# A nanobody against a glutaredoxin domain-containing protein from Euplotes crassus

Target sequence: MGCTFSQDSSGSPSKGMMKSSVDELIDTNPVMIFSKSYCPFCNKAKQLLSKLNVRYKSIELDQVREGTRMQSLLRAKSGQSTVPNIYINKQHIGGSDDLERKFHTKELHALLDQAGVSHS

Starting nanobody, numbered sequentially along the chain: QVQLQESGGGLVQPGGSLRLSCAASGSISSFDWMGWYRQAPGKQRELVAAITSRGGTDYADSVKGRFTISRDNAKNTVYLQMNSLKPEDTAVYYCTAGDFEVNAQYWGQGTQVTVSS

Backbone model:
């Protein structure tokens, strides 16, 4: 009842899923972290962003009904099968090590500025 | 199904060293990360060190520069080299491993490390 696919007449069952919850989360959240609640490296990434006073959205793939499907979609979209899986301004950043590297090279500050995201 | 077995704990004097090992057995393909947590009497369990299958590491601030985590992926084994041990390192050390495919975190039974003169 919430989803109408009358405009998706191609016959492909996956077309509605190409505008997926993964795509919507990335498109609507300038800083997006796909996470799992038990992963210490997800916590490491969150702590870095919090230290910089960056507002971010996270979703715990191990705690949501669509988590396994989202993980598969993220693998197909990004080439990354691990968490954290981080997007900033719709761009795939990578995992915890990639975020740390961009922080140390000042690339993270530039990305956040481009995204219009406040940071310290 | 998956079993983690720690070894290498014991009694050691301040300034000494210990090497902890943890071997995984059972029906496993590989772990996305392995690590060590510790729990001292009356305190919460805390992360000590973790390592990804690709070698990325994370350490608690209290152990940086003194402890080194490493893993042997072929043996499904993680190691913790603990140098310059202090009385405050006294705790039960628990091996842990995470598998993103099945959303599981596994724990060993723990090994006691006691740093005392």
């Amino acid at each position: 009842m919430g989803c109408t696919f009358s405009q998706d007449s191609s016959g492909s069952p996956s077309k509605g899923m190409m505008k997926s919850s993964v795509d919507e989360l990335i498109d609507t959240n300038p800083v997006m972290i796909f996470s799992k609640s038990y992963c210490p490296f997800c916590n490491k990434a969150k702590q870095l962003l919090s230290k910089l006073n960056v507002r971010y959205k996270s979703i715990e793939l191990d705690q949501v009904r669509e988590g396994t499907r989202m993980q598969s979609l993220l693998r197909a979209k990004s080439g990354q099968s691990t968490v954290p899986n981080i997007y900033i301004n719709k761009q795939h950043i990578g995992g915890s090590d990639d975020l740390e590297r961009k922080f140390h090279t000042k690339e993270l500050h530039a990305l956040l500025d481009q995204a219009g995201v406040s940071h310290s | 199904q998956v079993q983690l077995q720690e070894s290498g704990g014991g009694l050691v004097q301040p300034g000494g060293s210990l090497r902890l090992s943890c071997a995984a057995s059972g029906s496993i393909s590989s772990f996305d990360w392995m690590g060590w947590y510790r729990q001292a009497p009356g305190k919460q369990r805390e992360l000590v060190a973790a390592i990804t299958s690709r070698g990325g590491t994370d350490y608690a601030d209290s152990v940086k520069g003194r402890f080194t985590i490493s893993r042997d992926n072929a043996k499904n084994t993680v190691y913790l080299q603990m140098n310059s041990l202090k009385p405050e390192d006294t705790a039960v050390y628990y091996c842990t491993a995470g598998d993103f495919e099945v959303n599981a975190q596994y724990w060993g039974q723990g090994t006691q490390v006691t740093v005392s003169s």

All structures and binding changes described here were computed predictions, not measurements.

## CDR2 and CDR3 side chains

In the Thr52 to Leu mutant, predicted recognition of the target was poorer than in the parent sequence, at this point the starting nanobody. Both side chains at this CDR2 position rested against target Phe41, but binder Trp33 lost its contact with target Tyr38. The larger leucine may have disturbed the neighboring packing.

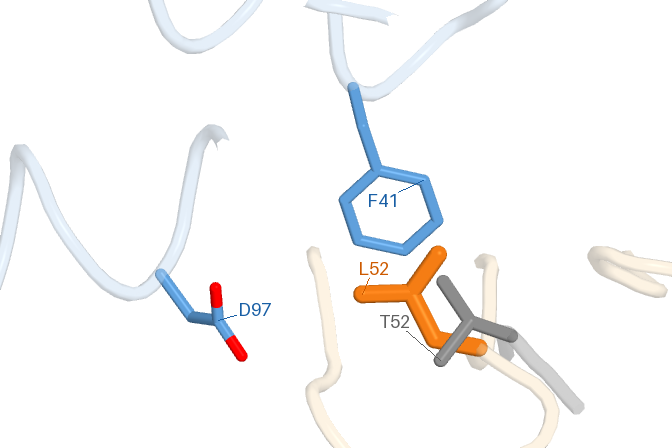
Thr52 to Leu, with the old side chain gray, the new one orange, and target Phe41 and Asp97 blue. Throughout, dashed lines are the polar contacts of just the one model drawn; a bond that most other predictions lack is treated as absent in the text.

Compared with the parent sequence, the binder carrying Ala104 to Trp in CDR3 showed a large loss of predicted affinity. Alanine had only grazed target Tyr38, and the mutant could not be placed reliably on the target, leaving no contacts to explain the loss.

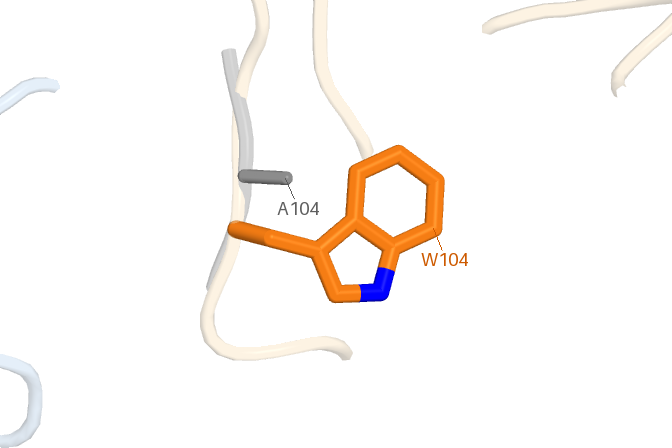
Ala104 to Trp, with no target residue near enough to draw.

Given Phe100 to Trp in CDR3, the binder was predicted to bind far worse. Phenylalanine had packed against target Lys36, Tyr38, Cys39, Thr82 and Val83. Tryptophan kept the backbone hydrogen bond to Lys36 and added bonds to target Gln71 and Ser81, but its packing moved off Lys36, Tyr38 and Cys39. The double ring was perhaps too bulky for this site.

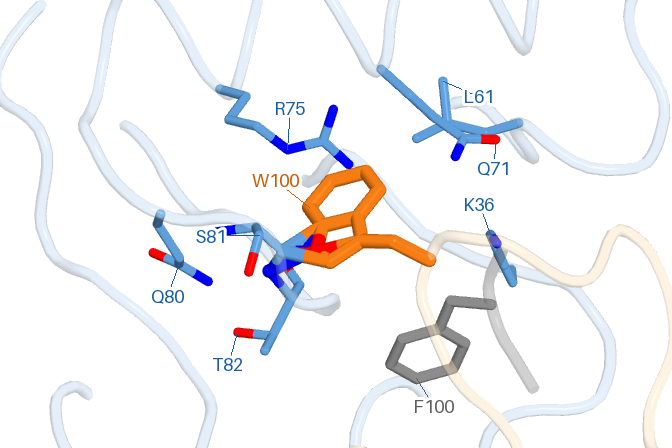
Phe100 to Trp among target Lys36, Gln71, Ser81 and Thr82.

The Asp58 to Met mutant was modelled as a stronger binder and became the parent sequence. This CDR2 residue kept its contacts with target Phe41 and Lys44 and now also reached Pro40. A flexible, nonpolar side chain probably suited the proline and phenyl rings better than a carboxylate, which is costly to remove from water.

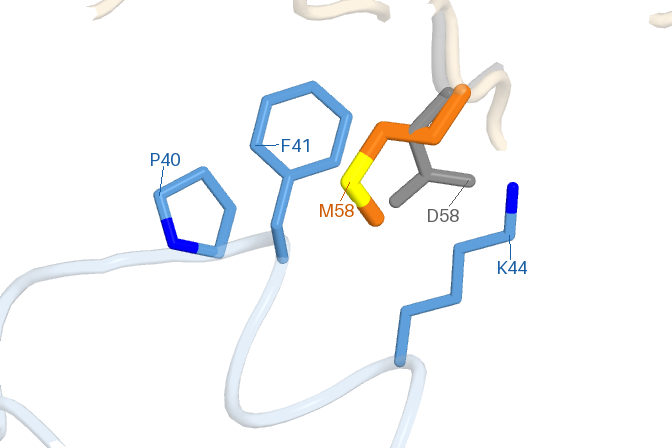
Asp58 to Met beside target Pro40, Phe41 and Lys44.

With Ala50 to Gly in CDR2, computed affinity fell sharply below that of the new parent sequence. Removing the methyl group left almost no contact with target Phe41, and binder Asn103 stopped packing against target Lys36. Even this small side chain seemed to fill useful space.

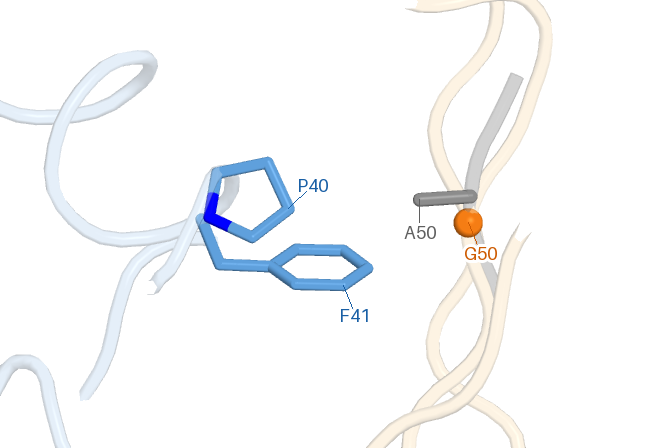
Ala50 to Gly near target Pro40 and Phe41.

Phe100 to Ser was expected to lower affinity. Serine made a backbone hydrogen bond to target Gln71 in place of Lys36, and gave up the packing against target Tyr38, Cys39, Thr82 and Val83. Contacts shifted elsewhere too, but gains such as a salt bridge from binder Arg54 to target Asp98 apparently could not replace the ring.

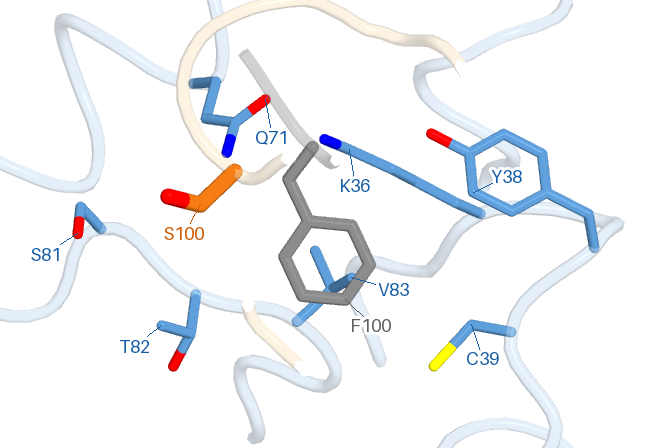
Phe100 to Ser among target Lys36, Tyr38, Cys39, Gln71, Thr82 and Val83.

In the mutant combining Ala50 to Val and Thr52 to Arg, predicted recognition was poorer than in the parent sequence. Both positions still met target Phe41, and valine also reached Pro40, but the backbone hydrogen bond from binder Thr57 to target Lys44 disappeared. Added bulk at either position may have displaced CDR2.

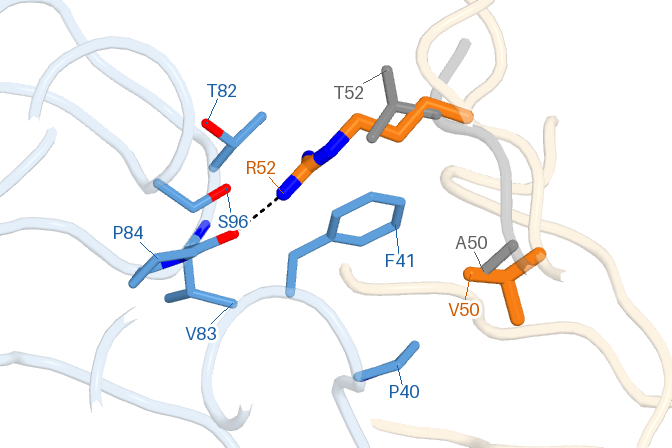
Ala50 to Val and Thr52 to Arg, with target residues including Pro40 and Phe41.

Against the parent sequence, the binder carrying Ala104 to Gly showed a loss of modelled affinity. Glycine formed a backbone hydrogen bond to target Tyr38, and binder Asp32 and Arg54 gained contacts. However, binder Phe100 and Asn103 both let go of Tyr38, and Asn103 no longer packed against target Lys36. A more flexible CDR3 may have settled less favorably.

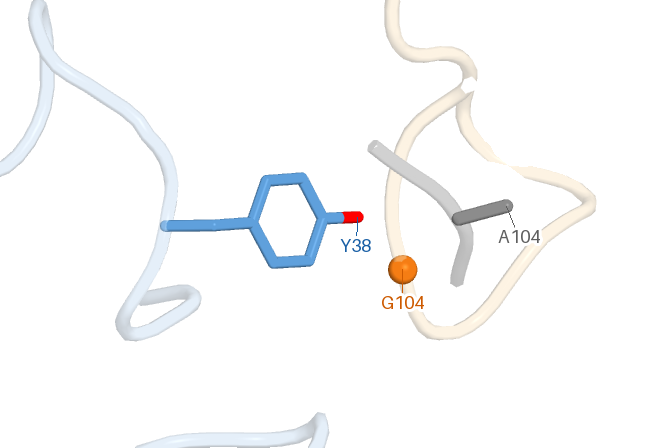
Ala104 to Gly next to target Tyr38.

## Around target Phe41 and the interface rim

Given Ile51 to Leu in CDR2, the binder was predicted to bind worse. Either residue only brushed target Phe41, so the contacts did not explain the result.

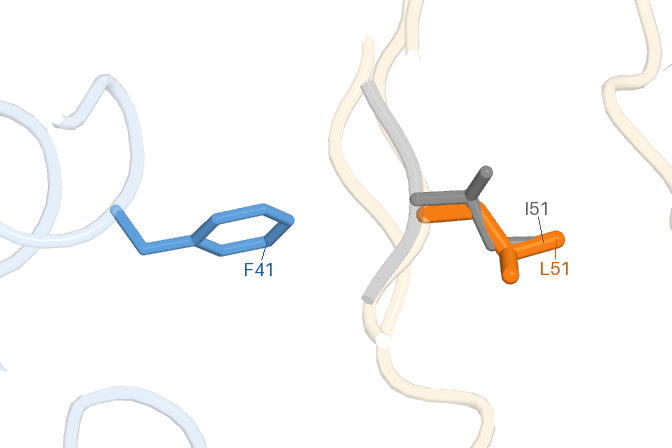
Ile51 to Leu near target Phe41.

The mutant with Thr57 to Tyr in CDR2 and Ala104 to His in CDR3 was computed to be a much weaker binder than the parent sequence. Thr57 had made a backbone hydrogen bond to target Lys44, while Ala104 lay at the edge of target Tyr38. No dependable bound arrangement emerged, and neither mutation could be singled out.

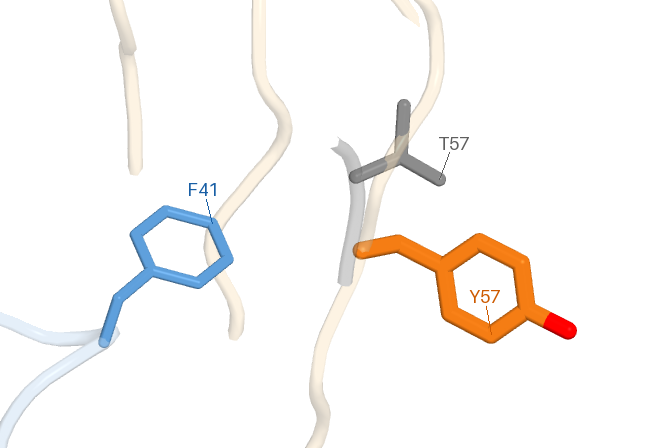
Thr57 to Tyr near target Phe41.

With Trp33 to Val in CDR1, predicted affinity was greatly lowered. Tryptophan had covered target Pro40 and Phe41, whereas valine reached only Phe41, and binder Thr57 lost its hydrogen bond to target Lys44. The broad indole ring probably supplied a surface that a short, branched side chain could not.

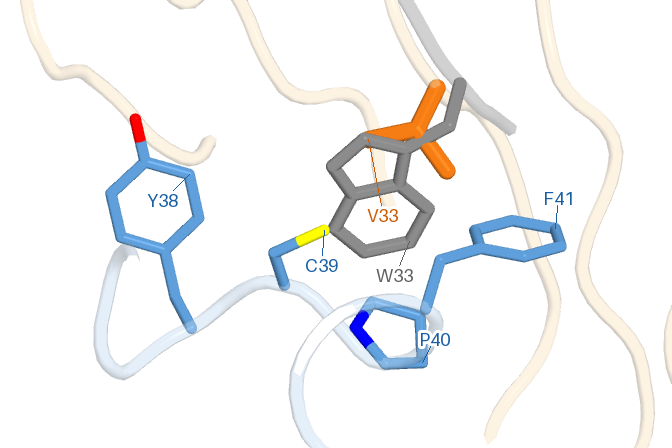
Trp33 to Val beside target Tyr38, Cys39, Pro40 and Phe41.

Thr52 to Ser was expected to leave affinity about the same, and the parent sequence kept threonine. Serine preserved the contact with target Phe41. Together with the leucine result, this suggested that a small hydroxyl-bearing residue fitted here and that threonine's methyl group was dispensable.

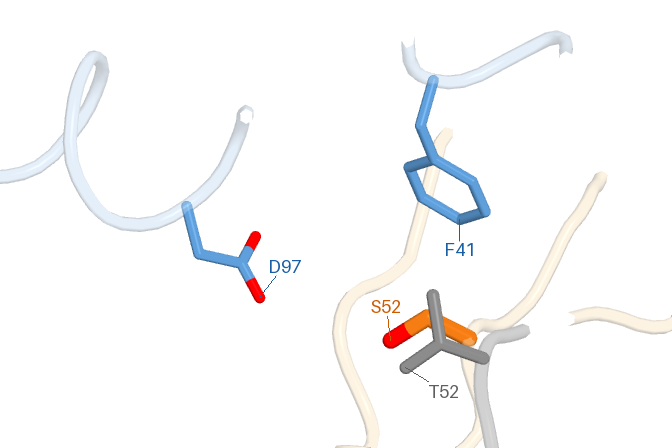
Thr52 to Ser with target Phe41 and Asp97.

In the mutant pairing Ile51 to Leu with Thr52 to Val, modelled recognition was far poorer than in the parent sequence. Both original residues lay by target Phe41, but the mutant's placement was too uncertain to read contacts. Since Leu51 alone had cost less, replacing threonine's hydroxyl with a methyl group probably added to the loss.

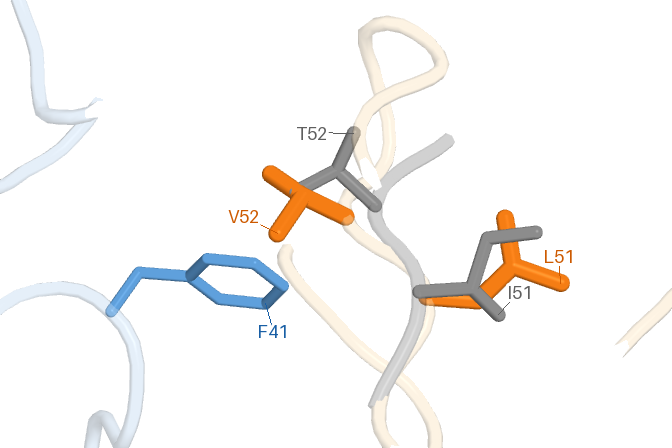
Ile51 to Leu and Thr52 to Val, laid onto the parent's pose beside target Phe41.

Relative to the parent sequence, the binder carrying Ile51 to Phe lost predicted affinity. Like isoleucine, the ring hardly met target Phe41. This position usually faces the nanobody's core, so both leucine and phenylalanine may have altered the support beneath CDR2.

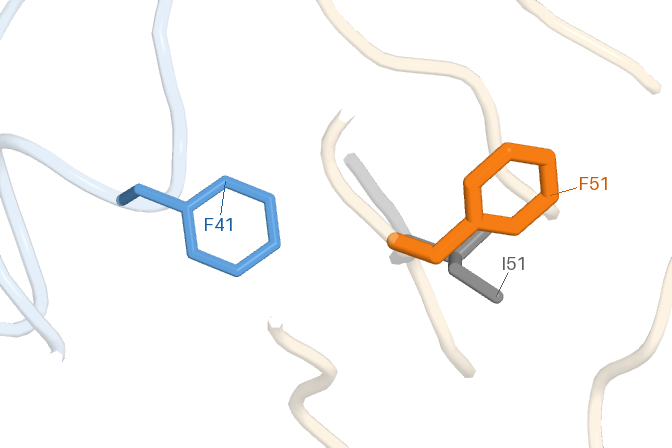
Ile51 to Phe near target Phe41.

Given Gly56 to Lys and Thr57 to Leu in CDR2, the binder was predicted to bind much worse. Lysine lay against target Asp97, which glycine had scarcely reached, but formed no salt bridge. Leucine lost threonine's backbone hydrogen bond to target Lys44 and only skimmed Phe41. The loop may have shifted, through either mutation or both.

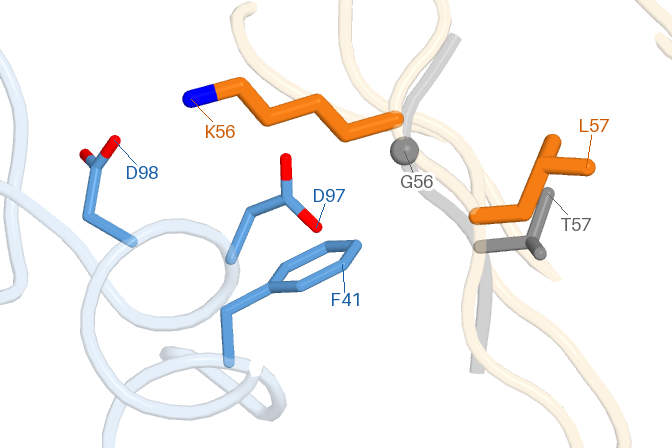
Gly56 to Lys and Thr57 to Leu with target Phe41, Asp97 and Asp98.

The mutant with Asp32 to Gln in CDR1 and Asp99 to Thr in CDR3 was modelled as a far weaker binder than the parent sequence. The aspartates had made only glancing contact with target Thr82 and Tyr38, respectively. The mutant gave no trustworthy complex, so the cause remained unclear.

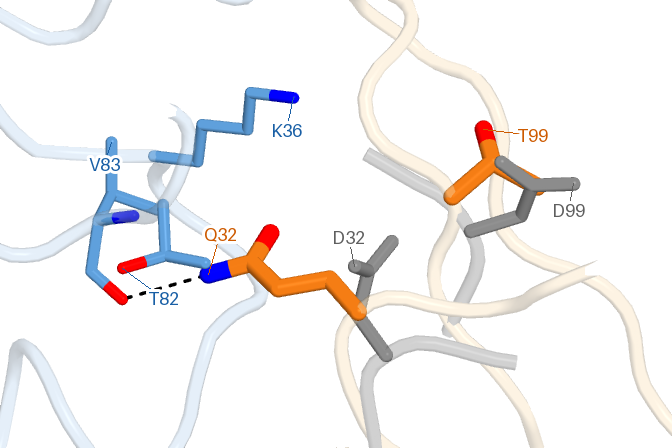
Asp32 to Gln and Asp99 to Thr with target Lys36, Thr82 and Val83.

With Thr52 to Val and Met58 to Phe together, computed affinity dropped steeply. Both original residues had leaned on target Phe41, with methionine also covering Pro40 and Lys44, and the mutant had no well-defined position on the target. A rigid ring may have fitted less well than methionine, but Val52 had already appeared in another large loss and could have been responsible.

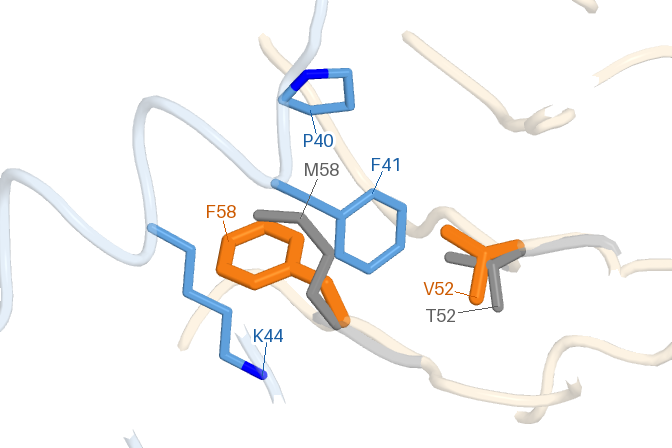
Thr52 to Val and Met58 to Phe, laid onto the parent's pose beside target Pro40, Phe41 and Lys44.

## Toward target Gln71 and Asp97

Phe100 to Tyr was expected to raise affinity, and it joined Met58 in the parent sequence. Tyrosine kept the backbone hydrogen bond to target Lys36 and the packing against Thr82 and Val83. It traded target Tyr38 and Cys39 for Gln71 and Ser81, and made hydrogen bonds to Gln71, including one to that residue's backbone. Binder Asp32, Asp99 and Asn103 also gained contacts with target Thr82, Lys36 and Leu61, respectively. Tryptophan had shifted its packing similarly, so tyrosine's advantage may have come from adding a hydroxyl while keeping a single ring.

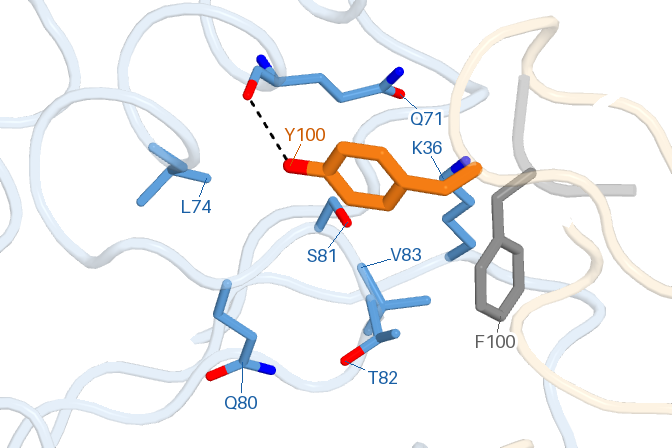
Phe100 to Tyr among target Lys36, Gln71, Ser81, Thr82 and Val83.

In the mutant combining Gly56 to Phe and Ala104 to Glu, predicted recognition improved over the parent sequence, and both mutations were kept. Where glycine had offered almost nothing, phenylalanine packed against target Phe41, Lys44, Ser96, Asp97 and Glu100. Glutamate retained the backbone hydrogen bond to target Tyr38 that alanine made in this parent. Binder Arg54 gained a salt bridge to target Asp97, while binder Thr57 and Asn103 lost their hydrogen bonds to target Lys44 and Leu61. The new packing offered a plausible explanation, but neither mutation was tested alone.

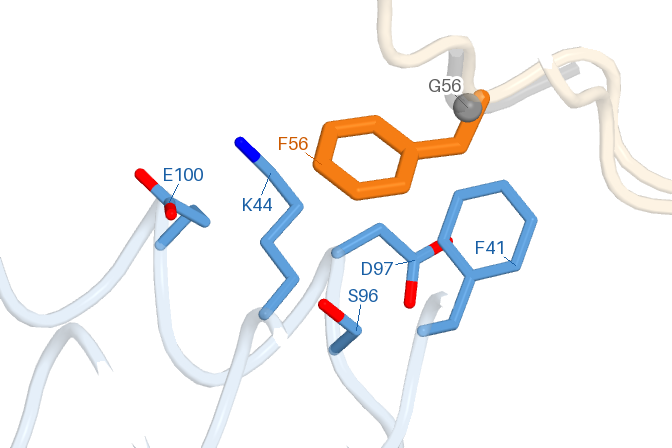
Gly56 to Phe among target Phe41, Lys44, Ser96, Asp97 and Glu100.

## The whole interface

The best design carried Gly56 to Phe, Asp58 to Met, Phe100 to Tyr and Ala104 to Glu. It was predicted to bind far better than the starting nanobody, with a confidently modelled interface.

Final sequence: QVQLQESGGGLVQPGGSLRLSCAASGSISSFDWMGWYRQAPGKQRELVAAITSRGFTMYADSVKGRFTISRDNAKNTVYLQMNSLKPEDTAVYYCTAGDYEVNEQYWGQGTQVTVSS

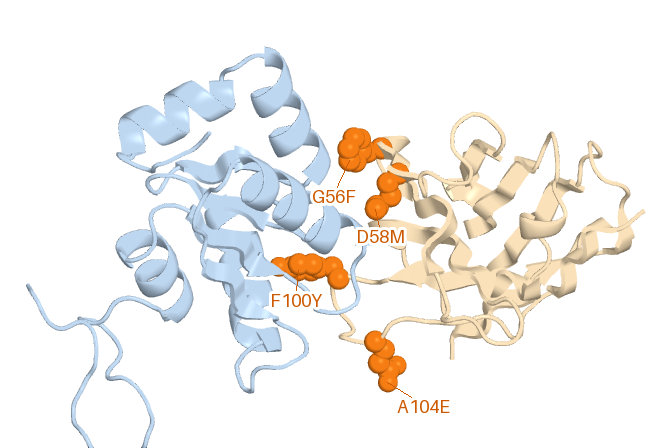
The final complex, with the target pale blue, the binder pale orange and the side chains that differ from the start as orange spheres.

The predictions favored a largely nonpolar cover over target Pro40 and Phe41, built from the binder's broad Trp33, small Ala50 and flexible Met58, with threonine or serine at 52 and isoleucine at 51. At binder position 100 they favored a single aromatic ring against target Thr82 and Val83, preferably tyrosine, which also bonded to target Gln71. Binder Phe56 and Glu104 were favored as a pair. In the final model, complementary charges joined binder Arg54 to target Asp97 and Asp98, and binder Glu101 to target Arg75, although neither binder position was varied.

The predictions disfavored shrinking binder residues 33 or 50, leucine or phenylalanine at 51, leucine at 52, serine or tryptophan at 100, and glycine or tryptophan at 104. Val50, Val52, Arg52, Lys56 and the replacements at 32, 57 and 99, along with Phe58, fared poorly but were tried only in pairs, so their individual costs remained uncertain.